Biochemist: A leucine on one strand of the target meets three side chains of our nanobody. The target is the PRC barrel domain of ribosome maturation factor RimM from Solibacter usitatus.

Target sequence: EGEYFESDLIGCEVVDRQSGQSLGKVSAWDDGGGSGLLVVGDLLIPFARAICVEINPAAKRITVELPEGL

Starting nanobody: QVQLVESGGGLVQAGGSLRLSCAASGFTVSDYAMGWYRQAPGKQRELVAAINSLAITYYGDSVKGRFTISRGNAKNTVYLQMNSLSVEDTAVYYCARWLSPLVFHRGAYAKDYWGQGTQVTVSS

Backbone model:
Amino acid sequence: EGEYFESDLIGCEVVDRQSGQSLGKVSAWDDGGGSGLLVVGDLLIPFARAICVEINPAAKRITVELPEGL
Amino acid sequence: QVQLVESGGGLVQAGGSLRLSCAASGFTVSDYAMGWYRQAPGKQRELVAAINSLAITYYGDSVKGRFTISRGNAKNTVYLQMNSLSVEDTAVYYCARWLSPLVFHRGAYAKDYWGQGTQVTVSS
């Protein structure tokens, strides 16, 4: 089971791996042009393996790696 | 040194189409997240469409299915194809570059570079 339901991602806290800083909670899913986007406040974070390096819906946490910041 | 120059705006009847262009200089468009904002009179600037360095796109709900963002790397240009235009699409359209190559920002605080804007007027 490598797929995630959109409802499992909503409410997850998004944490920047490098700083440990929380970017906020996922409030919605946007289809984007393909793989989808996590809506976190005004940020739209692509749901892609290069960006979402750890996805733990059970712990309500998604870890992202954004080396150039926001 | 960084410049974004929009073109392709104009007057069009409802149901018509326009293609906007954003010619970039001083950087390579495919290395950054790029987008189109619009601002109608008396309203706040809103993000319409965006494309990042991985070619992942975003479209605002009001334009999904009607607008398509793309880029032409040979011309270092970002495009916005606008179909099925309505009066509610009347606005000044701005090309923008984000600092991030990957993440889009819907907020009014796009701190990056902006073009001068191109007017799109849709008549009923």

Structural biologist: That is target Leu44, touched by the binder's Tyr58 in CDR2 and Phe104 and Arg106 in CDR3, numbering sequentially along each chain. All structures and effects here come from comparing computed predictions, and none is measured.

Biochemist: Binder Gly107, in CDR3, only grazes target Asp42. Does G107S compromise binding?

Structural biologist: No, it strengthens predicted binding, and this candidate becomes the template for further replacements. Serine makes hydrogen bonds to Asp42, one involving backbone, which may steady the loop.

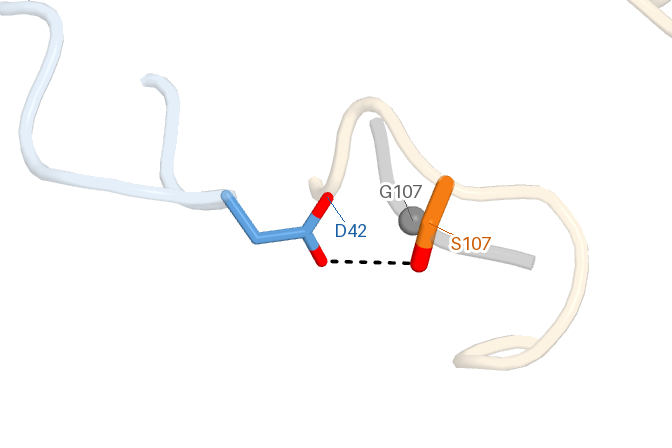
G107S beside target Asp42, with the old side chain gray, the new one orange and target residues blue. Here and below, any dashes link polar atoms that lie close in one sampled model; a bond that most other predictions lack is treated as absent in the text.

Biochemist: Ser100 in CDR3 rests against target Leu70. Does S100D gain or lose affinity?

Structural biologist: Neither; predicted affinity is conserved, and the template stays. Aspartate just brushes target Leu66, suggesting that the Leu70 contact matters little.

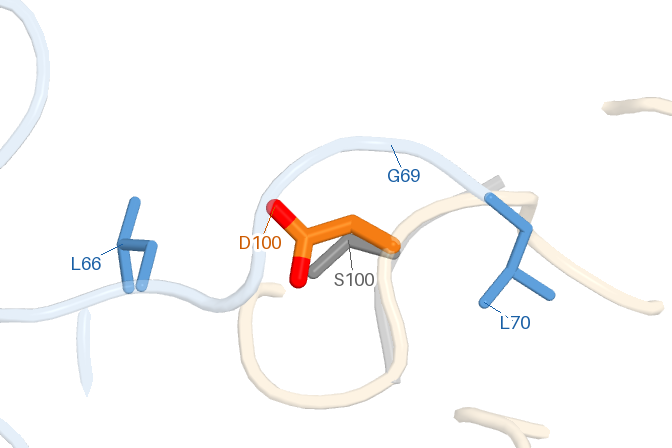
S100D with target Leu66, Gly69 and Leu70.

Biochemist: Binder Phe104 lies against target Leu37 and Leu44 and shares a backbone hydrogen bond with Leu44. What's the likely effect of F104M?

Structural biologist: A predicted loss in binding. Methionine keeps those contacts, while elsewhere CDR2 gains some and CDR3 loses some, including Val103 against target Ile45. A flexible chain probably covers the two leucines less well than a flat ring.

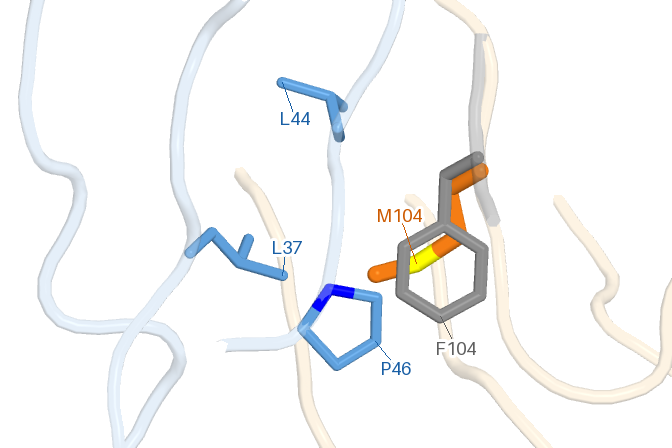
F104M with target Leu37, Leu44 and Pro46.

Biochemist: Tyr109 in CDR3 has no consistent target contact. Before I order Y109D, does it hurt binding?

Structural biologist: No, it's predicted to be essentially neutral, so the template keeps tyrosine. Aspartate finds no partner either, and new contacts from binder Tyr59 to target Gly32 and binder Pro101 to target Pro67 bring no evident benefit.

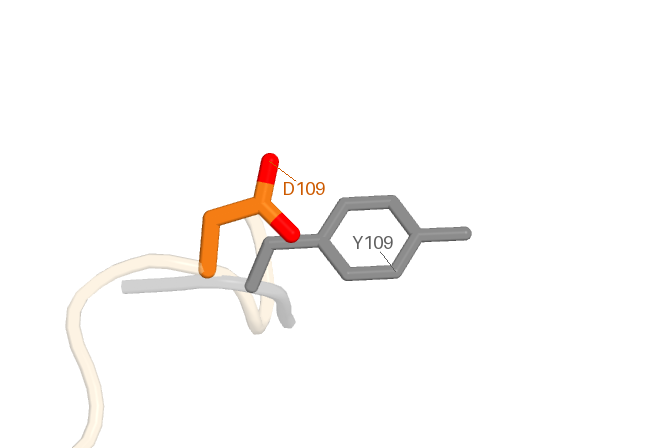
Y109D, with no target residue close enough to draw.

Biochemist: Asp112 in CDR3 also lacks a lasting target contact. Tell me plainly whether D112A helps or harms.

Structural biologist: It helps predicted binding and joins the template. Alanine makes no steady contact, and binder Ser107 now leans on target Asp42 without its hydrogen bonds. The contacts don't explain this gain.

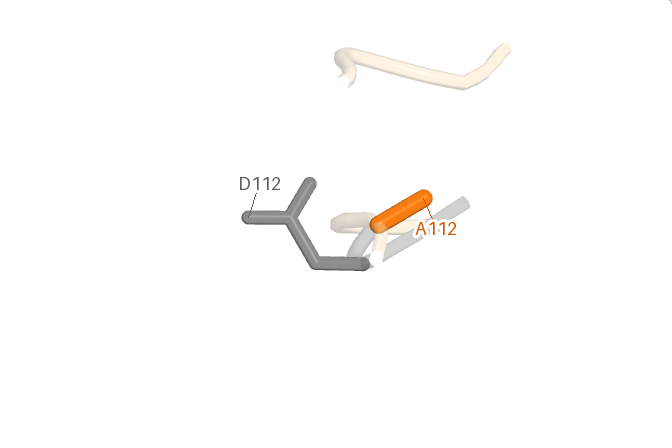
D112A, with no target residue near enough to show.

Biochemist: Asn52 in CDR2 just reaches target Pro46. Would N52M disrupt binding?

Structural biologist: Yes, predicted binding is severely disrupted. The candidate can't be placed reliably on the target, so there are no new contacts to read. Perhaps the longer methionine doesn't fit, or asparagine's polar group supports the loop.

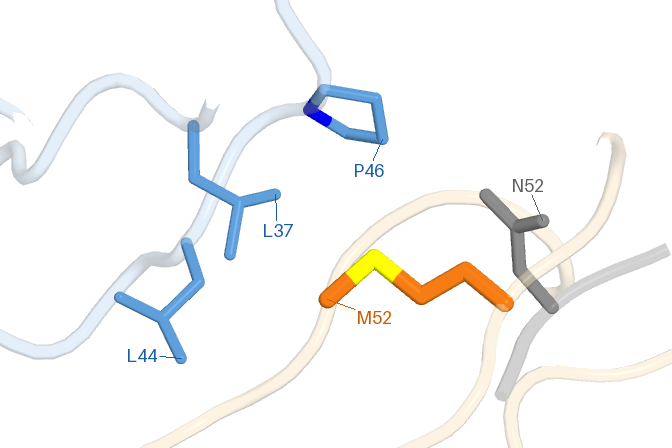
N52M with target Leu37, Leu44 and Pro46.

Biochemist: Leu102 in CDR3 nestles against target Ile51 and Pro67. Tell me if L102I compromises binding.

Structural biologist: No, modelled binding is intact, though no better, so leucine stays. Isoleucine keeps both partners and adds target Pro46, apparently an even hydrophobic trade in this template.

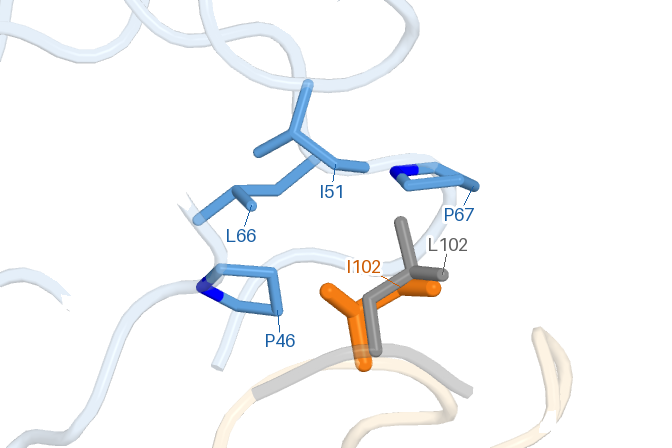
L102I with target Pro46, Ile51, Leu66 and Pro67.

Biochemist: Binder Tyr58 lies across target Asp30, Leu37 and Leu44. Does Y58F gain or lose affinity against the template?

Structural biologist: Neither; computed affinity holds, and tyrosine remains. Phenylalanine touches the same residues, which suggests that the ring matters more than the hydroxyl.

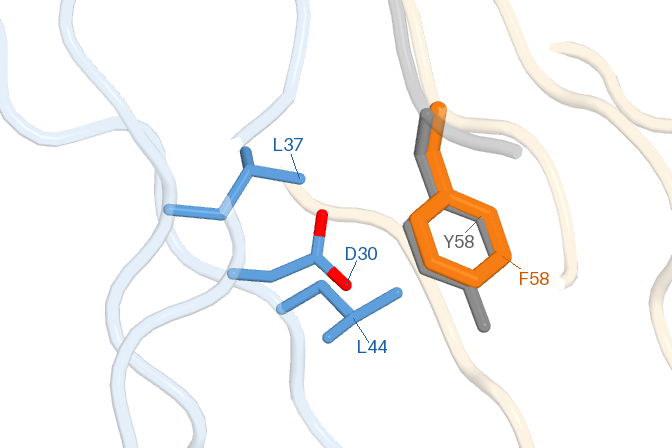
Y58F with target Asp30, Leu37 and Leu44.

Biochemist: Binder Ser107 sits against target Asp42. What should I expect from S107D?

Structural biologist: A predicted gain in binding, making this the new template. Aspartate still rests on Asp42, although that brings two negative charges together. They would ordinarily repel, so the contacts leave the improvement unexplained.

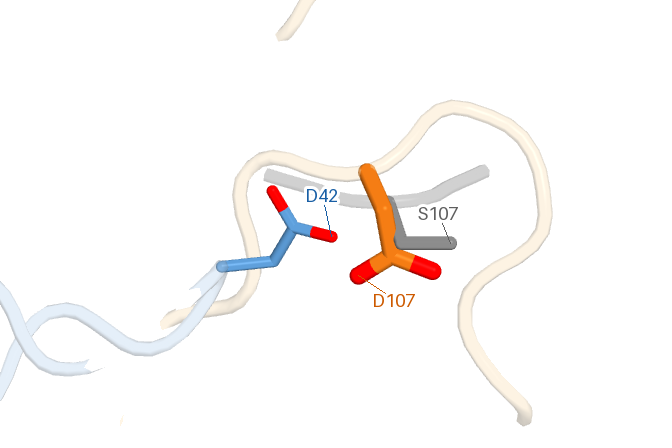
S107D with target Asp42.

Biochemist: Ile56 in CDR2 leans on target Pro46. Before I56R goes on the order sheet, does it hurt?

Structural biologist: Yes, predicted binding suffers. Arginine lies against target Ser35 instead, and giving up the nonpolar contact with the proline ring is the likely cost.

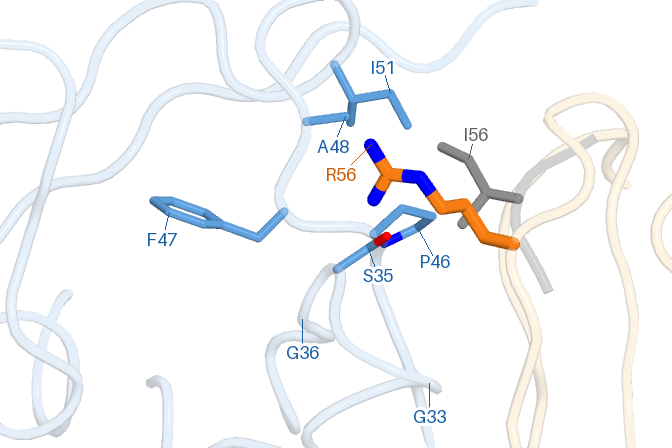
I56R with nearby target residues, including Ser35, Pro46 and Ile51.

Biochemist: In this template, binder Leu102 touches target Ile51 and Leu66. Does L102S help or harm?

Structural biologist: It harms predicted binding greatly. Serine retains only Ile51, and is probably too small and polar to cover this hydrophobic patch.

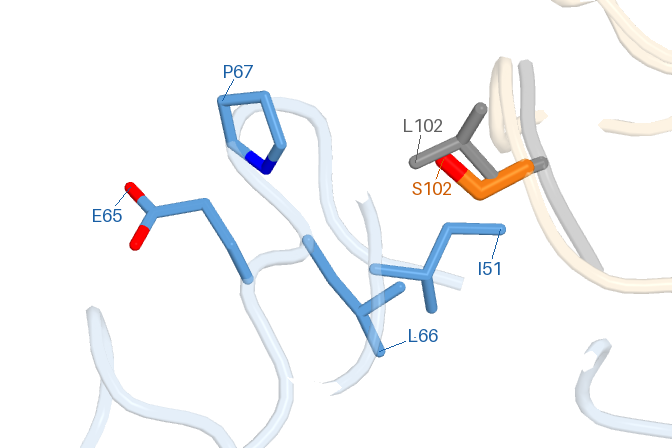
L102S with target Ile51, Glu65, Leu66 and Pro67.

Biochemist: Binder Phe104 now contacts target Pro46 as well as Leu37 and Leu44, with its backbone bond in place. Would F104N disrupt binding?

Structural biologist: Yes, the predicted disruption is severe. No trustworthy bound arrangement emerges. A small polar amide presumably can't substitute for a broad ring among those nonpolar residues.

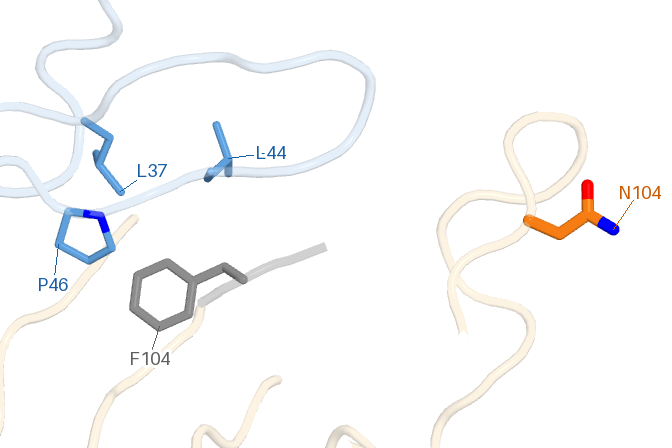
The F104N candidate laid onto the template's pose, with target Leu37, Leu44 and Pro46.

Biochemist: Back to binder Leu102, against target Ile51 and Leu66. Does L102M compromise binding?

Structural biologist: Yes, modelled binding is weaker. Methionine keeps Ile51 but trades Leu66 for target Pro67. Binder Val103 gains target Leu70, while binder Leu54 loses Ile51. Shape seems to count here as well as hydrophobicity.

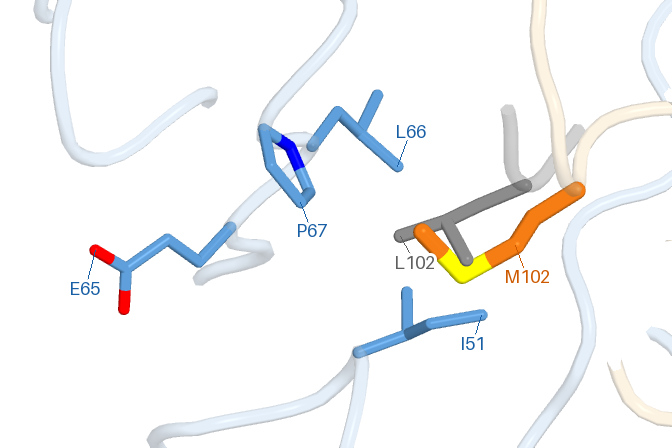
L102M with target Ile51, Glu65, Leu66 and Pro67.

Biochemist: Binder Asp107 touches the similarly charged target Asp42. Does D107G gain or lose affinity?

Structural biologist: It loses predicted affinity. Glycine removes the charge pairing but hardly reaches Asp42. Binder Pro101 gains target Glu68, while binder Leu54 and Val103 lose target Ile51 and Ile45, respectively. Since serine and aspartate each outperform glycine, a side chain here may help by supplying contact or restraining the loop.

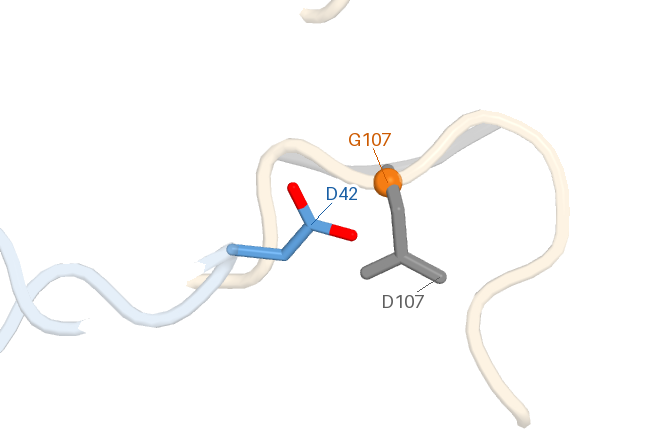
D107G with target Asp42.

Biochemist: His105 in CDR3 rests on target Leu43. What's the likely effect of H105N?

Structural biologist: A large loss in predicted binding. Asparagine still touches Leu43, though binder Leu54 loses target Ile51. The histidine ring may cover Leu43 better, but the contacts don't account for so steep a drop.

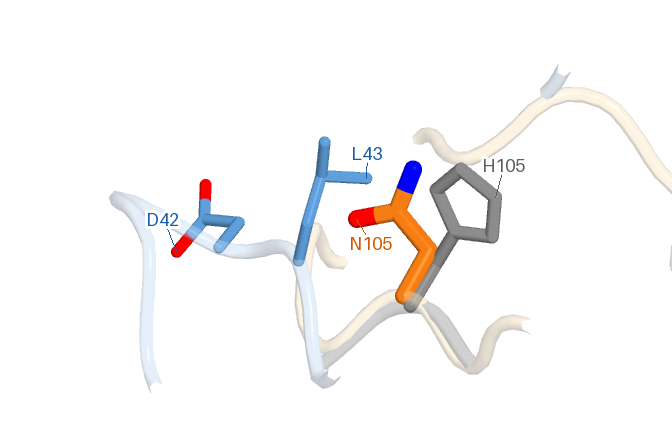
H105N with target Asp42 and Leu43.

Biochemist: Binder Leu102 still meets target Ile51 and Leu66. Before I order L102I on the current template, does it hurt binding?

Structural biologist: Yes, predicted binding suffers badly. Isoleucine touches target Pro46, Ile51 and Pro67, as it does in the earlier candidate, and binder Pro101 gains target Glu68. This time, however, the replacement sacrifices a Leu66 contact. The two templates differ only at binder position 107, so Asp107 may favor a loop arrangement less tolerant of isoleucine's branching near the backbone.

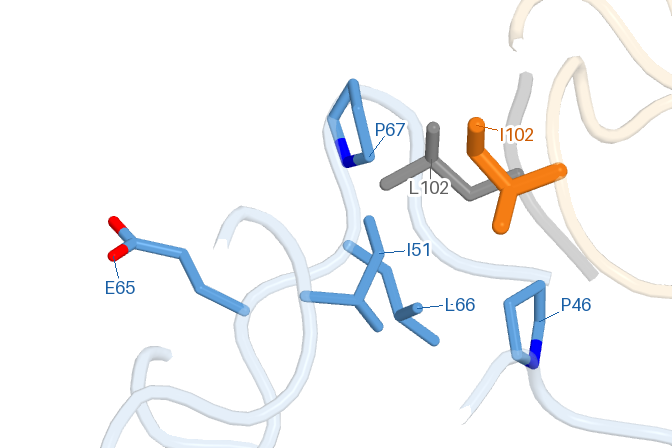
L102I with target Pro46, Ile51, Glu65, Leu66 and Pro67.

Biochemist: Which candidate is best overall?

Structural biologist: The one carrying G107D/D112A relative to the start. Its predicted binding is far better than the starting nanobody's, and its interface is modelled with confidence.

Final sequence: QVQLVESGGGLVQAGGSLRLSCAASGFTVSDYAMGWYRQAPGKQRELVAAINSLAITYYGDSVKGRFTISRGNAKNTVYLQMNSLSVEDTAVYYCARWLSPLVFHRDAYAKAYWGQGTQVTVSS

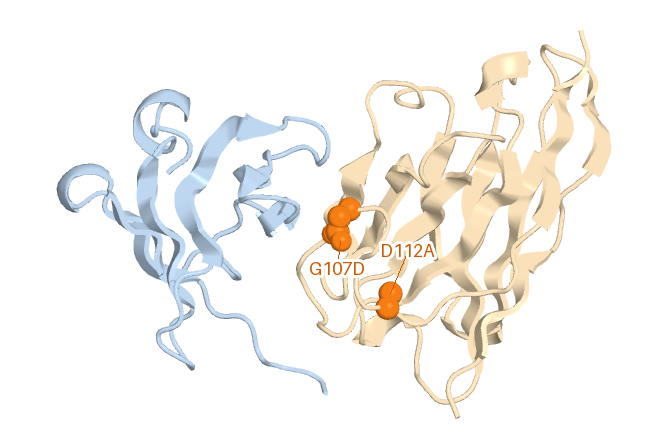
The whole final complex, with the target pale blue, the binder pale orange and side chains that differ from the start as orange spheres.

Biochemist: So what does this target want from a binder?

Structural biologist: The predictions favor a CDR3 that runs along the target's backbone and covers the adjoining hydrophobic surface. Binder Phe104 and Arg106 make backbone hydrogen bonds with target Leu44 and Asp42, respectively. The preferred binder side chains are an aromatic ring at 104 over target Leu37, Leu44 and Pro46, leucine at 102 against target Ile51 and Leu66, and histidine at 105 on target Leu43. Binder Val103 adds nonpolar contact, though neither it nor Arg106 is varied here.

In CDR2, they favor isoleucine at 56 against target Pro46 and accept either tyrosine or phenylalanine at 58. They also prefer the binder's Asp107 and Ala112, for reasons the contacts don't settle.

The binder replacements they disfavor are small polar residues or methionine at 102 and 104, asparagine at 105, glycine at 107, arginine at 56 and methionine at 52. Even isoleucine at 102 is best avoided alongside Asp107, since a replacement predicted to be neutral in one template can be costly in another.